# Designing a minibinder against a halobacterial ester cyclase

The target is an ester cyclase from Halobacteria, or possibly one domain of it. The binding site spans several strands, their neighboring loops and a helical region near the C-terminus. The binder has 68 residues and forms two helices joined by a loop.

Target sequence: MTVRDAELRAVVRRDVVDVWGEGDVDVLDEIVAPDIVIHEPSAQDDVEGRDSYRELVETYRTAFPDYDTTVETVTTDEDTAMVRYTARGTNDGEFMGMAPTGRSVVATGMEQFRVADGVIAEKWSLFDTLGLLQQLDVVPGIEELVRRAADS

Starting binder: SIEEEIEYYKKLIKMAKKEKEFQKEFMKNVTNASEEFEELYNSNQSVLDEYIDLLEILLEKAEEKLKS

A model of the two together, with the target as the first chain:
């Protein structure tokens, strides 16, 4: 493992664990570029800048105050790091305009990070949004739809 | 009501199709994606296709009931 690989792994772990998993949003001032861009598939617009990224983190941690993350794998190539993680939480706050459900969820996600000058400059997120909504029981799962189709 | 059911299926279909398109656009911007990353994307697309197909069946049946 090169010094560059170790640096990439360290900075992206701070994002996933310290920021997202522990809620230490002040760490963002150390590990992300001021003009960071986050590409999130379920959002209409990219998240741009440290302040907007802080708000994104706070939105999820308000909805899931016990939000916690586990880094499963980290893969690096040049200035890019890819992380597979597991996130857990209990929906005790408002989420996406929906009242809290009190349900516990487990979701898997993947992140691709571009690191420049020792800080995260760009992030791409792929998250199982449909699976999350199904665990919250706010949309039906495949099994429920199959049952409805068979019964009609 | 059957009208409420029709609107519900339409909303879910719209949501799922929108999610599919966002994921496709996301993948166009990912460089050097790992095999794991590509597998997750393909699995998500397959699940969304299945979800939409089932919803379209249910929507068609509900619309037939409304017209009968």
């Amino acid at each position: 493992m090169t010094v560059r690989d170790a640096e990439l792994r360290a900075v992206v772990r701070r994002d996933v664990v310290d920021v997202w998993g522990e809620g230490d949003v002040d760490v963002l001032d150390e590990i992300v570029a001021p003009d960071i861009v986050i590409h999130e598939p379920s959002a209409q617009d990219d998240v741009e800048g440290r302040d907007s990224y802080r708000e994104l983190v706070e939105t999820y941690r308000t909805a899931f105050p016990d939000y916690d993350t586990t880094v499963e794998t980290v893969t690096t190539d040049e200035d890019t790091a890819m992380v597979r993680y597991t996130a857990r939480g209990t929906n005790d706050g408002e989420f996406m305009g929906m009242a809290p459900t009190g349900r516990s969820v487990v979701a898997t996600g993947m992140e691709q990070f571009r690191v420049a000058d020792g800080v995260i400059a760009e992030k791409w997120s792929l998250f199982d949004t449909l699976g999350l909504l199904q665990q919250l029981d706010v949309v039906p799962g495949i099994e429920e739809l199959v049952r409805r189709a068979a019964d009609s | 009501s059957i009208e409420e059911e029709i609107e519900y299926y339409k909303k879910l279909i719209k949501m799922a199709k929108k999610e599919k398109e966002f994921q496709k656009e996301f993948m166009k911007n990912v460089t050097n994606a790992s095999e794991e990353f590509e597998e997750l994307y393909n699995s998500n697309q397959s699940v969304l296709d299945e979800y939409i197909d089932l919803l379209e069946i249910l929507l068609e049946k509900a619309e037939e009931k409304l017209k009968s």

All structures and binding effects described here are computed, and none has been measured. Each design is made from the best one so far, called the current lead, and compared with it. The starting binder is the first lead.

## Design 1: T31D

In comparison to the current lead, the binder carrying T31D shows no predicted change in affinity. T31, in the binder's loop, makes a backbone hydrogen bond with target Q112, whereas aspartate only grazes that residue. The bond appears dispensable here, and the lead is unchanged.

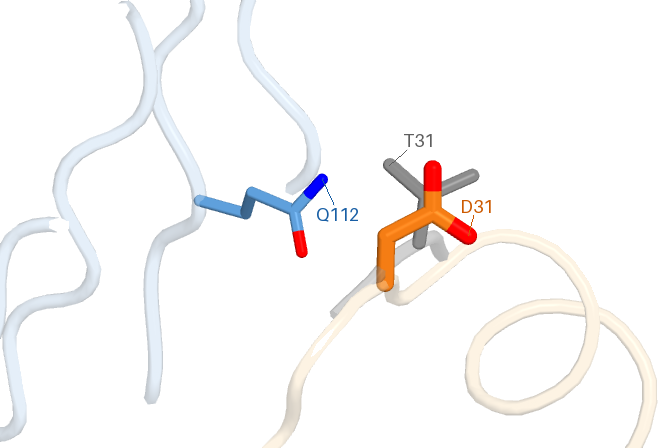
T31D beside target Q112, with the old side chain in gray, the new one in orange and target residues in blue. Dashes in these pictures mark polar contacts in a single prediction; some don't hold up in repeat predictions, and the text doesn't count them.

## Design 2: Q23L

Versus the current lead, the Q23L variant is predicted to be an equally good binder. In helix 1, glutamine rests on target L126, while leucine rests on target P41. Binder F26 also picks up target H39, and binder E36 picks up target M110. The rearrangement brings no clear advantage and is not kept.

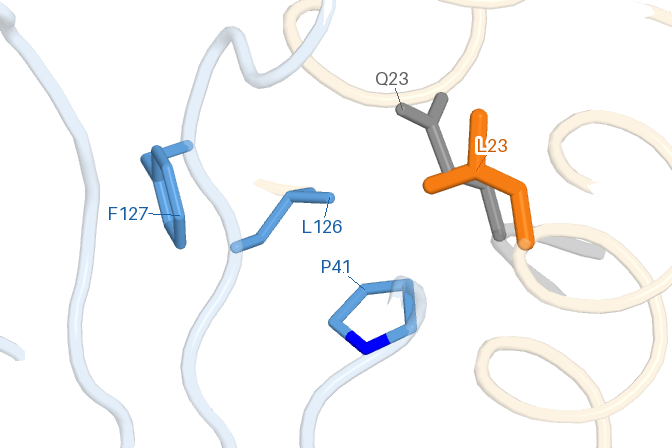
Q23L with target P41, L126 and F127.

## Design 3: V47L and L58A

Following V47L and L58A, the target is expected to be bound less well. Both positions lie in helix 2, where V47 skims target I142 and L58 packs against target L145, R148 and A149. The variant cannot be placed reliably on the target. Alanine plausibly leaves too little side chain to cover that patch, although V47L may contribute. Neither mutation is kept.

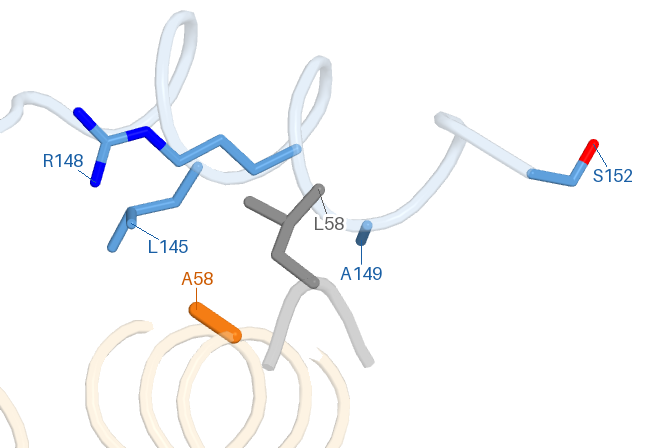
L58A with target L145, R148, A149 and S152.

## Design 4: F22Y, F26S, E36N and L54R

In the variant with F22Y, F26S, E36N and L54R, the modelled interaction is weakened. In the lead's helix 1, F22 contacts target P41 and A43, and F26 covers target W124, S125 and L126. In helix 2, E36 forms a salt bridge with target R84, and L54 sits against target I142, L145 and V146.

No dependable binding geometry emerges. Removing an aromatic ring, breaking an ion pair or putting a charge against a hydrophobic patch could each be costly. The set is discarded.

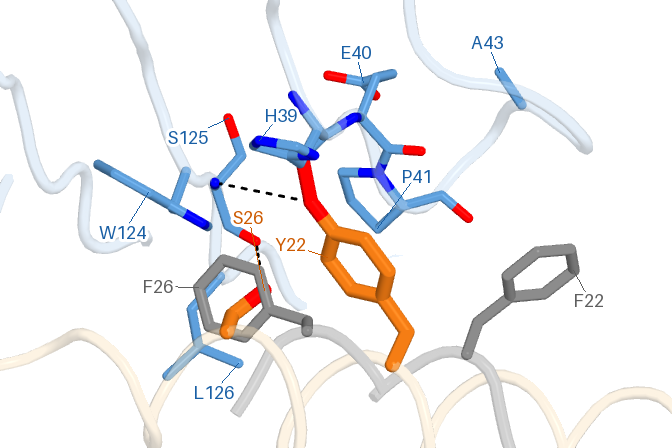
F22Y and F26S with target H39, E40, P41, A43, W124, S125 and L126.

## Design 5: F26Y and Y51T

After F26Y and Y51T, the binder is predicted to bind more loosely. Y51, in helix 2, packs against target L130, P140, I142 and L145 and hydrogen-bonds to the P140 backbone. Threonine is probably too short for that role, while tyrosine at 26 adds a hydroxyl near target W124 and L126. The variant's placement is uncertain, and the two effects cannot be separated. The lead stands.

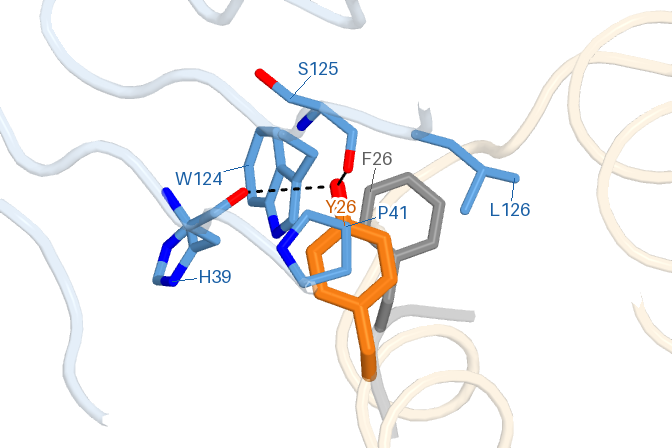
F26Y with target H39, P41, W124, S125 and L126.

## Design 6: E19K

Compared with the current lead, the binder carrying E19K shows a predicted loss of affinity. E19, in helix 1, only brushes target S42, F127 and T129, yet the lysine variant has no reliable bound structure. Charge reversal may matter, but the contacts do not explain the result. Glutamate stays.

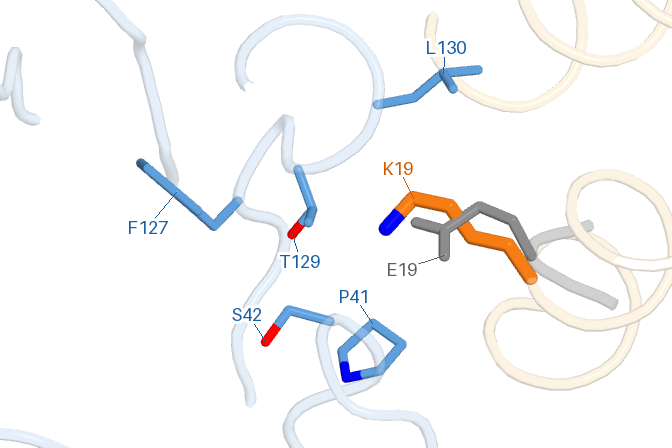
E19K with target P41, S42, F127, T129 and L130.

## Design 7: L40F and N44Y

Versus the current lead, the variant with L40F and N44Y is predicted to be a much stronger binder. Both positions lie in helix 2. L40 contacts target M110 and L126, and phenylalanine extends this to T108, G109 and F127. N44 hardly reaches target L126, whereas tyrosine packs against target D128 and L130 and hydrogen-bonds to the backbone of T129 and L130.

Elsewhere, binder Q23 moves from target L126 to P41, while binder F26 and F37 gain target H39 and Q112, respectively. The larger rings appear to fill space the smaller side chains left open, though the credit belongs to the pair. This design becomes the current lead.

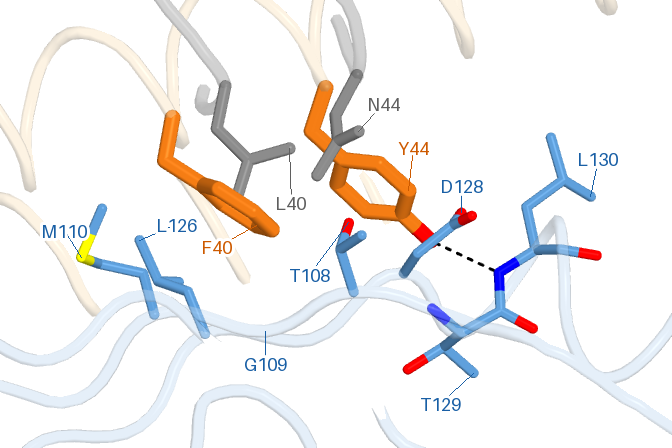
L40F and N44Y with target T108, G109, M110, L126, D128, T129 and L130.

## Design 8: L58I

Following L58I, the target is expected to be bound about as well as before. Isoleucine preserves the contacts with target L145, R148 and A149, and binder I57 now touches A149 too. This patch seems to accept either branched hydrophobic side chain. The lead retains leucine.

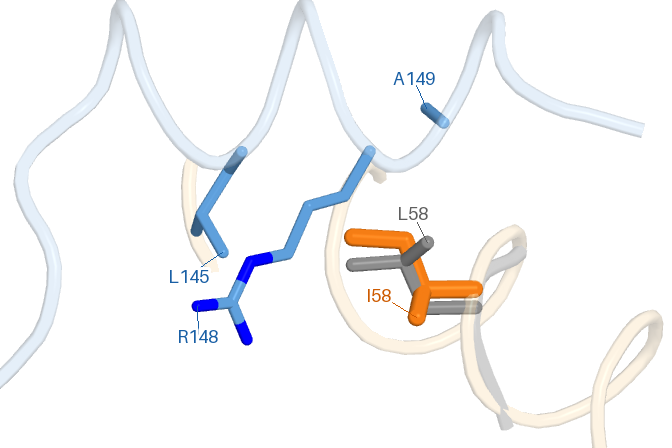
L58I with target L145, R148 and A149.

## Design 9: F22L

In the F22L variant, the modelled interaction is strengthened. By this stage F22 makes only glancing contact with target P41 and S42, and leucine does the same. Binder Y8 gains a contact with target P140, so the benefit may be indirect, but nothing at position 22 itself accounts for it. F22L is carried forward.

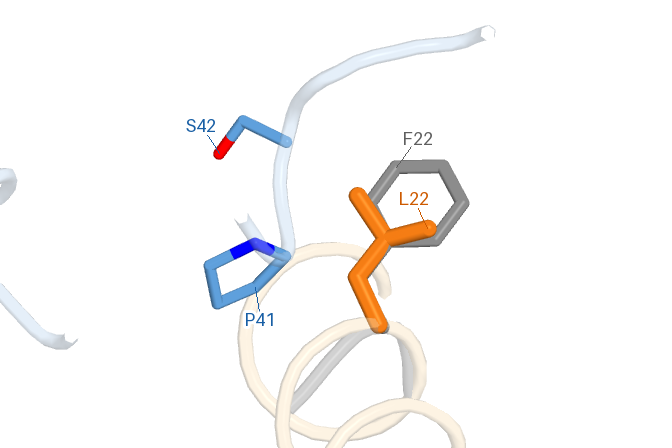
F22L with target P41 and S42.

## Design 10: M15W, K18N, E36M and F37M

After M15W, K18N, E36M and F37M, the binder is predicted to bind more tightly. In helix 1, M15 contacts target V139, whereas tryptophan lies against target L130 and L133. Neither residue at position 18 makes steady contact.

In helix 2, E36, which in this lead hydrogen-bonds to target T75, gives way to a methionine spread across target T73, M82, V83, R84 and M110. Methionine at 37 keeps target M110, Q112 and W124 but gives up E111 and L126. Binder T31 loses its contacts with target Q112 and W124, and binder Y44 loses its bond to target T129.

The new hydrophobic packing at 15 and 36 plausibly outweighs these losses. All four mutations enter the lead together.

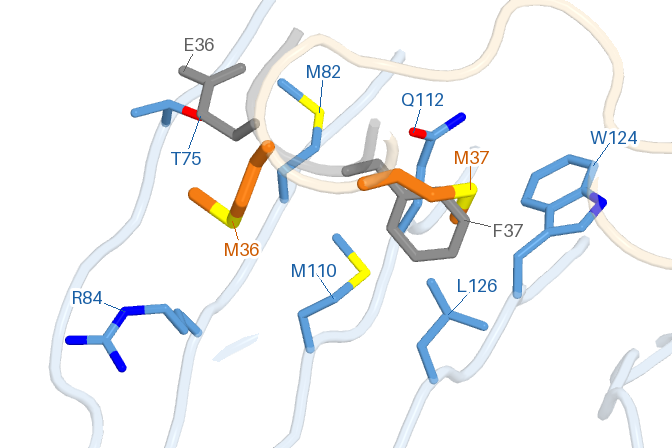
F37M and E36M with target T75, M82, R84, M110, Q112, W124 and L126.

## Design 11: T31K and M36L

In comparison to the current lead, the binder carrying T31K and M36L shows lower predicted affinity. Leucine at 36 holds target T73 and M110 but loses M82, V83 and R84, suggesting that methionine's reach matters. K31 makes a backbone hydrogen bond with target Q112, which T31 now scarcely touches, but binder N32 and S34 lose bonds to it. Added contacts from binder L22 and E50 do not appear to compensate. The pair is dropped.

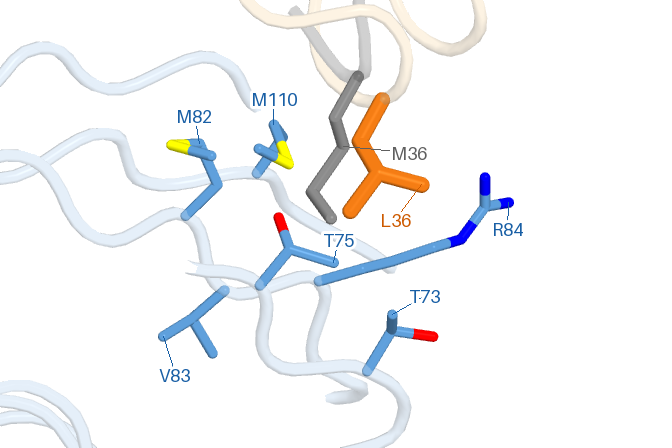
M36L with target T73, T75, M82, V83, R84 and M110.

## Design 12: Y8T, E19Q, S34D and F40H

Versus the current lead, the variant with Y8T, E19Q, S34D and F40H is predicted to be a far weaker binder. Threonine at 8 loses target P140, although Q19 gains a hydrogen bond to the backbone of target P41. In the loop, S34 packs against target M82 and hydrogen-bonds to Q112, whereas aspartate merely grazes target T73. The more polar histidine at 40 retains only target M110.

The whole binder shifts, and its F26 loses target H39 and E40. Several anchors seem to weaken at once, and the lead stands.

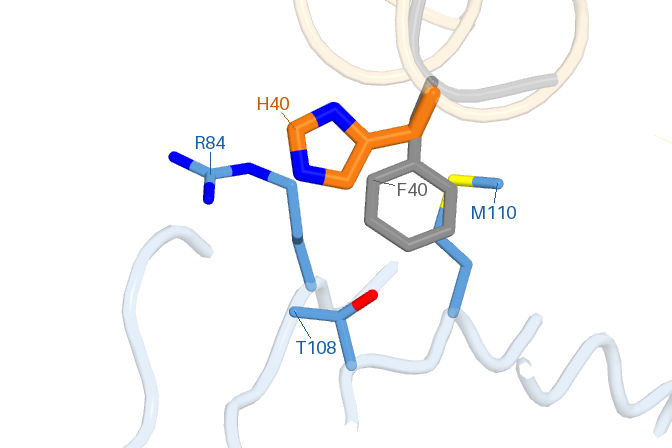
F40H with target R84, T108 and M110, the old binder overlaid on the new pose.

## Design 13: S34K

Following S34K, the target is expected to be bound less well. Lysine makes no steady contact, forfeiting serine's packing against target M82 and its hydrogen bonds to Q112. Nearby, binder V30 loses target W124 and binder M36 loses target V83, while helix 1 trades some contacts for others. This single mutation suggests that a small hydrogen-bonding residue helps seat the loop. Serine stays.

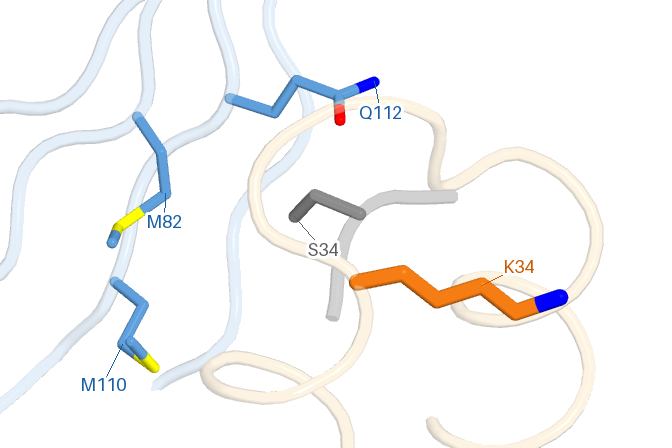
S34K with target M82, M110 and Q112.

## Design 14: A33S and F40V

In the variant with A33S and F40V, the computed interaction is weakened. Loop position 33 stays at the fringe of target Q112 with either residue. Valine at 40 keeps target M110 and L126 but loses T108, G109 and F127. The smaller footprint is the likelier cause, since it resembles that of the original leucine. Neither mutation is kept.

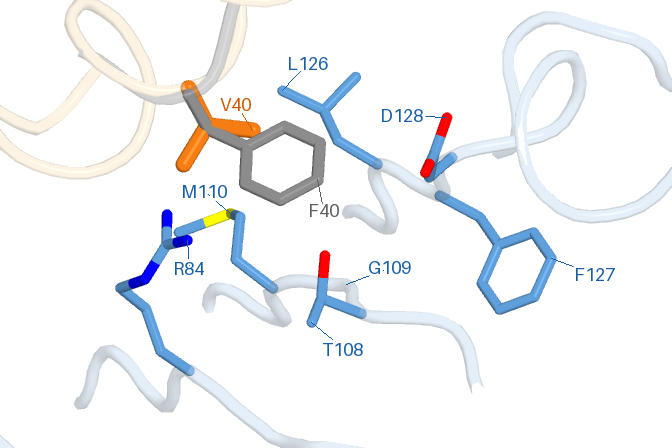
F40V with target R84, T108, G109, M110, L126, F127 and D128.

## Design 15: M36E and L58Q

After M36E and L58Q, the binder is expected to bind more loosely. Glutamate at 36 contacts only target M110, without recovering the starting salt bridge to R84. Glutamine at 58 keeps target R148 but loses L145 and A149. Both mutations put polar groups where hydrophobic packing had been, and contacts gained by binder T31 and I57 seem insufficient to offset this. The lead is unchanged.

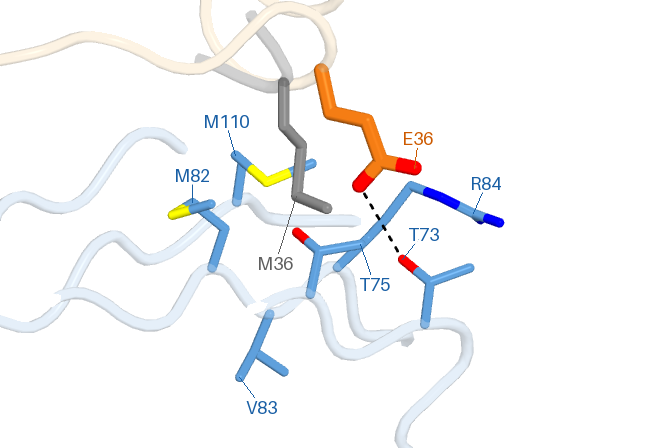
M36E with target T73, T75, M82, V83, R84 and M110.

## Design 16: Y8W, Q23R, S34I and M37L

Compared with the current lead, the binder carrying Y8W, Q23R, S34I and M37L shows a large predicted loss of affinity. In the lead, Y8 rests on target P140, Q23 on target P41, S34 on target M82 and Q112, and M37 on target M110, Q112 and W124. The variant has no trustworthy placement. Replacing serine may contribute, as S34K suggests, but no one mutation can be blamed. The set is discarded.

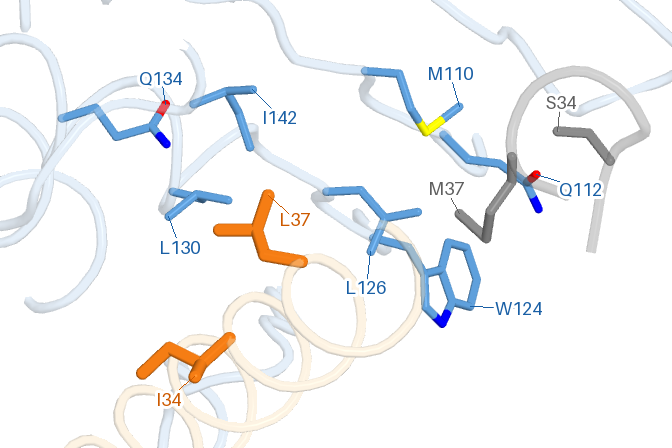
M37L and S34I with target M110, Q112, W124, L126, L130, Q134 and I142, the variant overlaid on the earlier design's pose.

## The final binder

Design 10 is the best overall, carrying M15W, K18N, F22L, E36M, F37M, L40F and N44Y. It is predicted to bind far better than the starting binder, with a confidently modelled interface.

Final binder: SIEEEIEYYKKLIKWAKNEKELQKEFMKNVTNASEMMEEFYNSYQSVLDEYIDLLEILLEKAEEKLKS

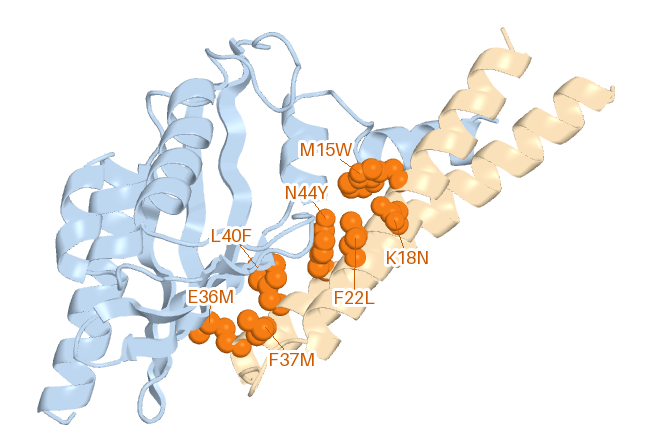
The final complex, with the target in pale blue, the binder in pale orange and side chains that differ from the start as orange spheres.

## What this target wants from a binder

The predictions favor broad hydrophobic coverage of the target's strands and the adjoining helix. The largest predicted gain pairs phenylalanine at binder position 40, over target M110 and L126, with tyrosine at 44, which both packs against target L130 and bonds to its backbone. Long, flexible methionines at 36 and 37 and tryptophan at 15 are favored as a group, and binder F26 covers the surface between target P41 and W124.

Against the target's C-terminal helix, the models favor keeping binder Y51, L54 and L55, with leucine or isoleucine at 58. They also favor serine at 34 for bonding to target Q112, and leucine over phenylalanine at 22.

The predictions argue against lysine at 19 or 34. With less certainty, because these mutations come in combinations, they disfavor small or polar residues at 40 and 58, leucine or glutamate in place of M36, and changes that strip the ring from 26 or 51 or put a charge at 54.